# A minibinder against a YCII-related domain, one side chain at a time

The starting design was a helical minibinder of 86 residues, set against a YCII-related domain-containing protein from Microbacteriaceae. Its fifth helix lay between a helix and a strand of the target, while the stretch joining its second and third helices also touched that strand.

Target sequence: MLRATIRLVETVELEASGASLEEVHAQLEANRPEGFDLVKAPVKMGKTGGVITAAGTYQRRDQTQVVEAATMPELNAKVPDGWQMLHVQTIP

Starting design: GREEIVKLLRELAKGKDSKELEKKIKEEVAELTDPEEAEEFVKVVVKARKNKKKFSAMIKFLSAAKDDSEFILVISFFINYYKKNQ

In silico complex, binder last:
Amino acid sequence: MLRATIRLVETVELEASGASLEEVHAQLEANRPEGFDLVKAPVKMGKTGGVITAAGTYQRRDQTQVVEAATMPELNAKVPDGWQMLHVQTIP
Amino acid sequence: GREEIVKLLRELAKGKDSKELEKKIKEEVAELTDPEEAEEFVKVVVKARKNKKKFSAMIKFLSAAKDDSEFILVISFFINYYKKNQ
């Protein structure tokens, strides 16, 4: 018997900027939607050096379900469109 | 998690050339971010560890992160830094 945790795939992209990484971090956290976690924030430094811009990518982390099946193909068939499989374990 | 990533980076800093450690760092970073960001970060690690002082400084910045969001931002900063200095 196989058990998988599946997660709803939902992505939000929100830009942040500031004069320092500390300011950018504060804005990234202020922008973070409820139930989402920041997963990356590619950084650009302006030519003048006064502004740091980060393209924050947030992914939903609070929508998970458990699915079970006897085989891997059967398990994959239970993953709805828009969800991803995180990990699989064998259970008795 | 970010604590495990820092631990693995410190093990690399001790001078062992270990593809296994690089693979573990990639896996841990991918779990925190995504696989593409993890691949870019491993490239940064390979470049940065050629200079012990620079590598130690990177580890210090990463270990000082207050939460996962700050850690991820620091990773993104170093990826940009090493791309600009290629």

All structures and binding effects described here were predicted by computer, not measured in a laboratory. Each design added one mutation to the best design so far and was compared with it, and only improvements were carried forward.

## The fifth helix and the loop beside the target strand

S69D replaced the binder's Ser69, which hydrogen-bonded to Glu29 on the target helix and rested against it. The prediction placed this design far below the start. No reliable bound arrangement emerged, possibly because aspartate brought a negative charge up to a glutamate.

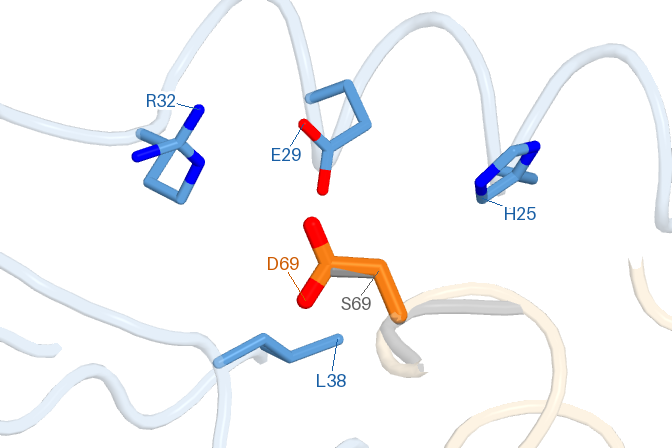
S69D laid onto the earlier design's pose near target His25, Glu29, Arg32 and Leu38, with the old side chain gray, the new one orange and target residues blue. Dashes in these pictures mark polar contacts in a single prediction; the text goes by what most predictions agree on, which may be fewer bonds.

D34V changed the binder's loop residue Asp34, which formed a salt bridge with target Lys40. In the model, it appeared to enhance binding greatly. Val34 leaned on target Val39, suggesting that a hydrophobic contact was worth more here than a charge pair competing with water. D34V was carried forward.

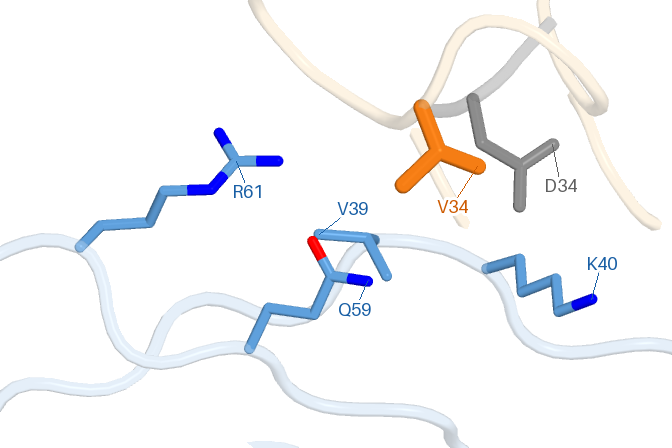
D34V with target Val39, Lys40, Gln59 and Arg61.

V34N exchanged that valine, seated on target Val39, for asparagine. This was predicted to hinder binding severely, and the binder could no longer be placed with confidence. Asparagine is about valine's size but polar, so the site probably needed a nonpolar surface as well as a small one.

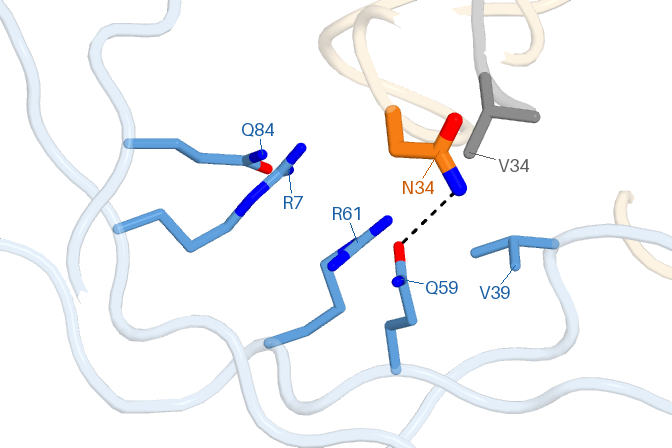
V34N with target residues including Val39, Gln59 and Arg61.

S69W returned to the binder's Ser69, which now touched target Leu38 as well as bonding to Glu29. The computed result was a large regression, with no dependable pose. Together with the aspartate result, this suggested a snug site suited to a small, uncharged hydrogen-bond donor.

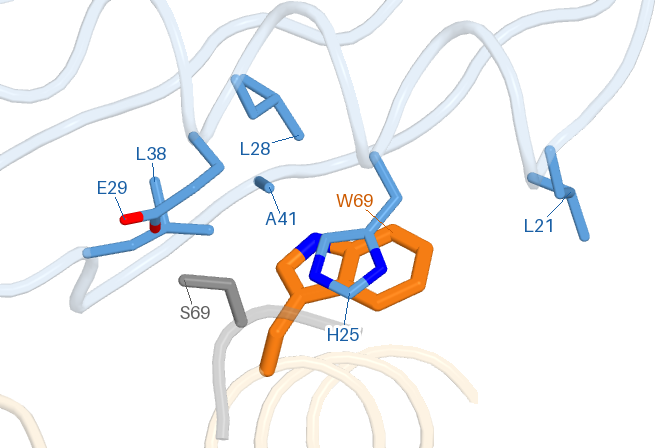
S69W with target residues including His25, Leu28, Glu29 and Leu38.

## The second helix and the flanking loops

E31W altered Glu31 in the binder's second helix, whose backbone hydrogen-bonded to target Arg61. Predicted binding deteriorated sharply. Trp31 lay against target Leu86, and the backbone bond was gone. Accommodating the large ring may have disturbed how this helix met the target.

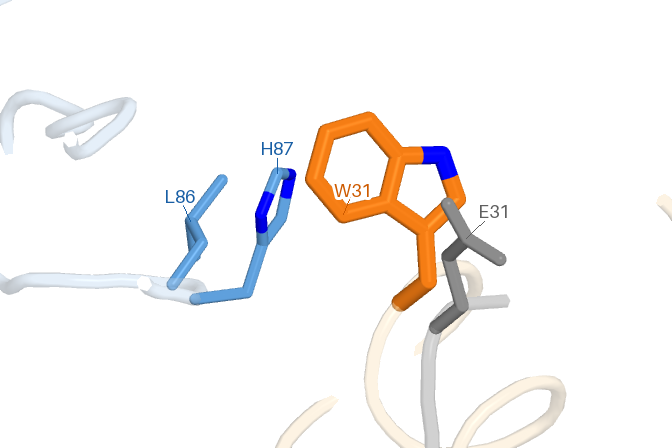
E31W with target Leu86 and His87.

D67H replaced the binder's loop residue Asp67, which hydrogen-bonded to target His25 but sat near the like-charged Glu29. The calculation put it about level with the best design so far. His67 only grazed His25, while binder Ser69 and the backbone of Glu70 picked up hydrogen bonds to that target residue. The gains and losses plausibly cancelled.

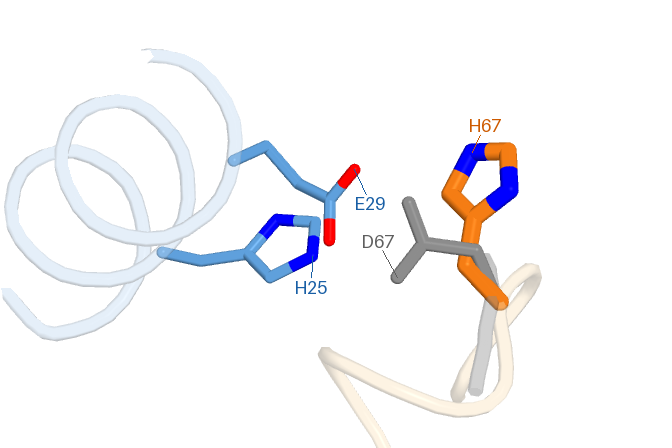
D67H with target His25 and Glu29.

V34W put tryptophan where the binder's Val34 met target Val39. Modelled binding was badly impaired. Trp34 reached target Val39, Lys40 and Thr57, but binder Phe77 lost its contact with target Val43. The extra bulk may have shifted the binder, so position 34 seemed to need a side chain both hydrophobic and compact.

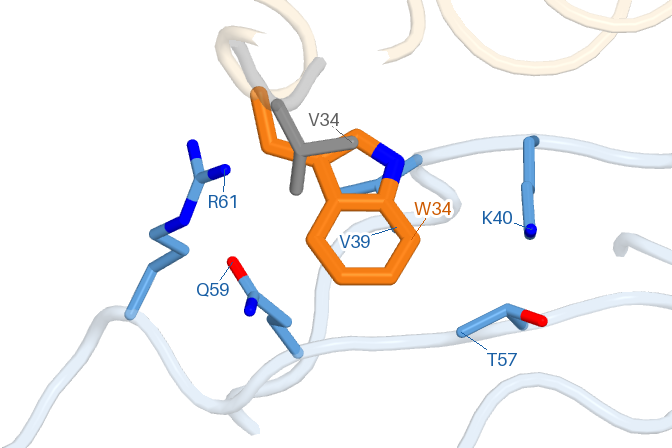
V34W with target residues including Val39, Lys40 and Thr57.

## Along the target backbone

N80S shortened Asn80 in the binder's fifth helix, which only brushed target Val43. The mutation was predicted to help binding. Ser80 settled against Val43 and hydrogen-bonded to its backbone, although binder Ser69 lost touch with target Leu38. The shorter side chain probably put its polar group at a better distance from the strand. N80S was kept alongside D34V.

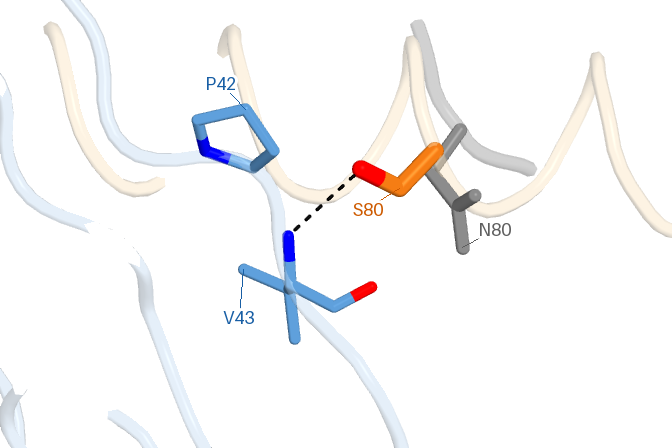
N80S with target Pro42 and Val43.

S76L changed the binder's Ser76, one helical turn away, which touched target Ala41 and hydrogen-bonded to its backbone. The prediction was a steep step down from the best design so far, without a trustworthy pose. Leucine's side chain cannot make that bond, and it was probably too large for so close an approach.

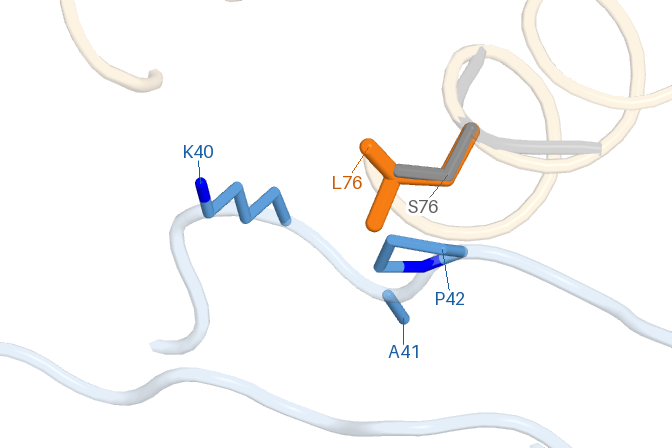
S76L laid onto the earlier design's pose, with target Lys40, Ala41 and Pro42.

## Around the rim

E36M replaced Glu36 in the binder's third helix, which had only glancing contact with target Lys40. Computed binding stayed about the same. Met36 found no lasting partner on the target, suggesting that this position contributed little.

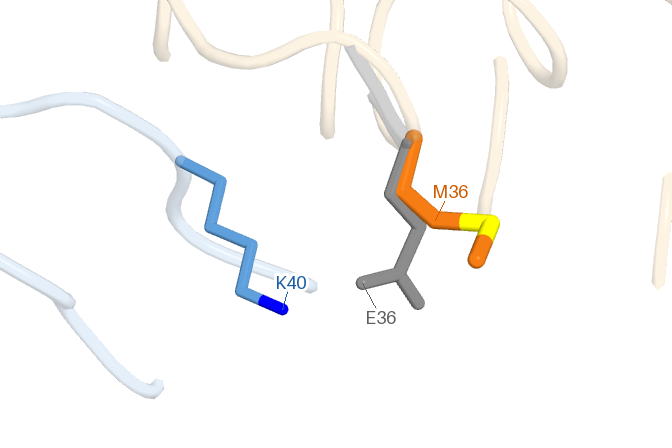
E36M with target Lys40.

T33W enlarged Thr33 in the binder's second helix, which rested on target Val39 and bonded through its backbone to target Arg61. The model ranked it far below the best design so far. No convincing complex formed, probably because there was no room for tryptophan so near the strand.

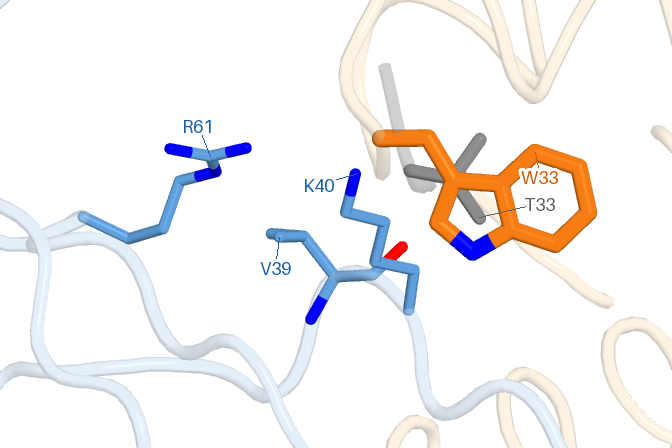
T33W with target Val39, Lys40 and Arg61.

D67I revisited the binder's Asp67, bonded to target His25 and close to Glu29. It appeared to leave modelled binding essentially unaffected. Ile67 lay against His25, and binder Ser69 and the Glu70 backbone again gained hydrogen bonds to that histidine. Ser69 also traded its packing against target Glu29 for Leu38. As with D67H, the neighbours seemed to compensate.

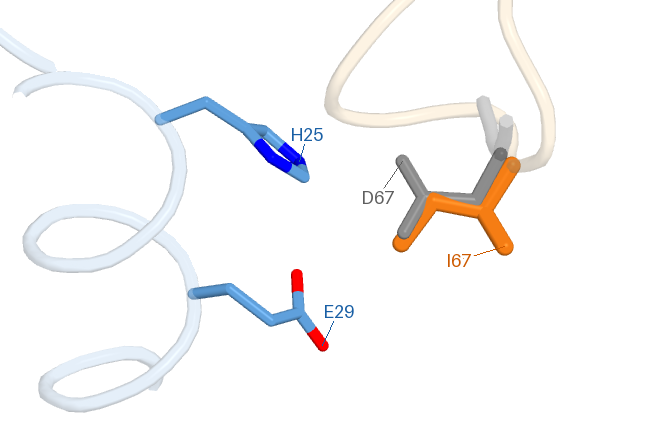
D67I with target His25 and Glu29.

E36D kept the charge of the binder's Glu36 but shortened a side chain that scarcely reached target Lys40. The change was predicted to be neutral for binding. Asp36, like methionine before it, made no persistent target contact, which fitted a tolerant position at the edge.

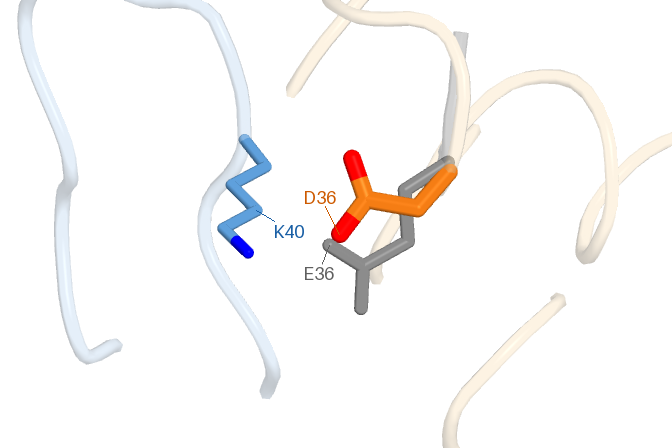
E36D with target Lys40.

## The hydrophobic centre and the adjoining strand

I72F replaced Ile72 in the binder's fifth helix, which lay across target Leu38, Val39 and Lys40. The computed outcome was a major setback, and the binder's placement became uncertain. A rigid aromatic ring probably could not fit the space that isoleucine filled.

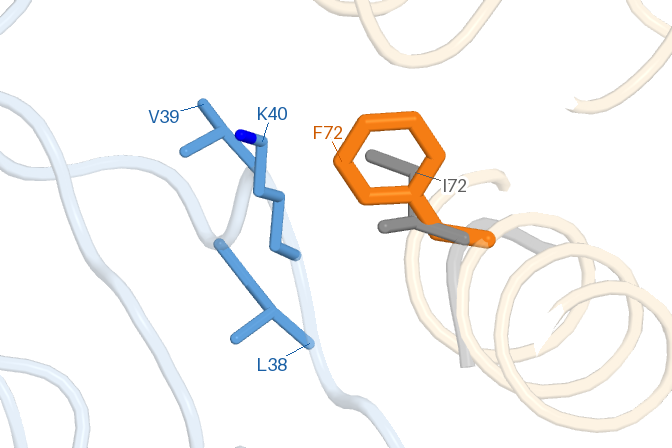
I72F with target Leu38, Val39 and Lys40.

L73Q changed the binder's Leu73, which nestled among Leu21, Val24, His25 and Leu28 of the target helix. Expected binding fell steeply, and no reliable pose was found. Burying a polar amide in this largely hydrophobic patch was probably too costly.

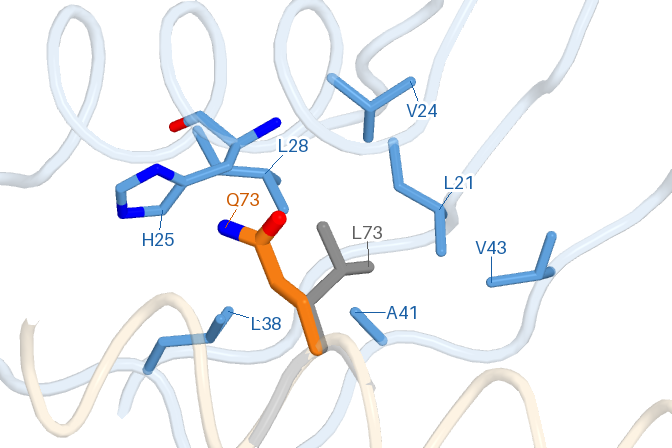
L73Q laid onto the earlier design's pose, with target residues including Leu21, Val24, His25 and Leu28.

L73I swapped the same leucine, still seated on the target helix, for its isomer. The prediction put it far behind the best design so far. Ile73 kept target His25 and Leu28 and reached Leu38, but let go of Leu21 and Val24. Binder Ser80 also lost both its hydrogen bond and its packing with target Val43. Branching nearer the backbone apparently changed how the helix sat, so hydrophobicity alone seemed insufficient.

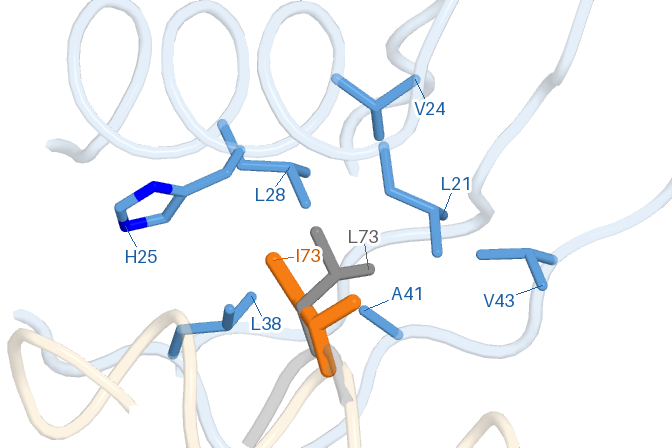
L73I with target residues including Leu21, Val24, His25, Leu28, Leu38 and Val43.

T33S removed a methyl group from the binder's Thr33, which touched target Val39 and made a backbone hydrogen bond to target Arg61. In the model, binding improved. Ser33 kept the Arg61 bond and now hydrogen-bonded to the backbone of Val39, while binder Ser69 regained contact with target Leu38. The smaller side chain may have let the hydroxyl turn toward the strand. T33S was kept.

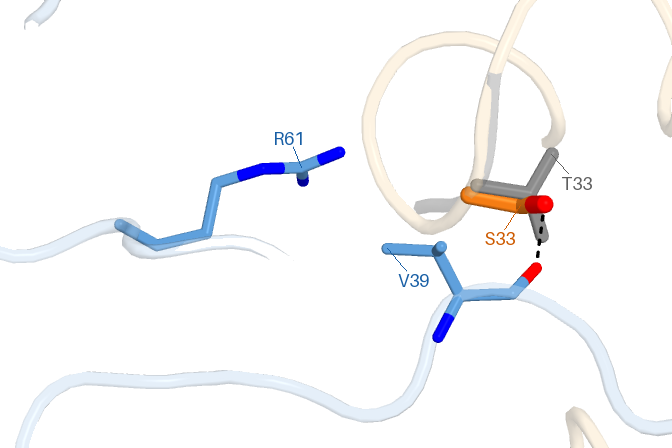
T33S with target Val39 and Arg61.

## The whole interface

The best design overall combined T33S, D34V and N80S. It had a confidently modelled interface and was predicted to bind far better than the start.

Final design: GREEIVKLLRELAKGKDSKELEKKIKEEVAELSVPEEAEEFVKVVVKARKNKKKFSAMIKFLSAAKDDSEFILVISFFISYYKKNQ

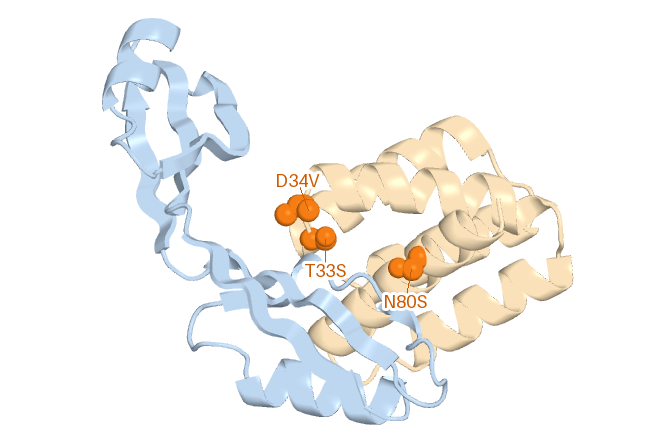
The final complex, with the target pale blue, the binder pale orange and the side chains that differ from the start as orange spheres.

Against this target, the predictions favored a closely fitted hydrophobic centre: leucine at binder position 73 against the target helix and isoleucine at 72 across the strand, supported by a compact valine at 34 on target Val39. Around these they favored small hydrogen-bonding side chains, with serines at 33, 76 and 80 meeting the target backbone at Val39, Ala41 and Val43, and a serine at 69 facing target Glu29.

Binder positions 36 and 67 tolerated the substitutions tried, with no predicted gain. The changes to avoid, by these predictions, were extra bulk at 31, 33, 34, 69, 72 or 76, a negative charge at 69, polar side chains at 34 or 73, and even a shift in branching at 73.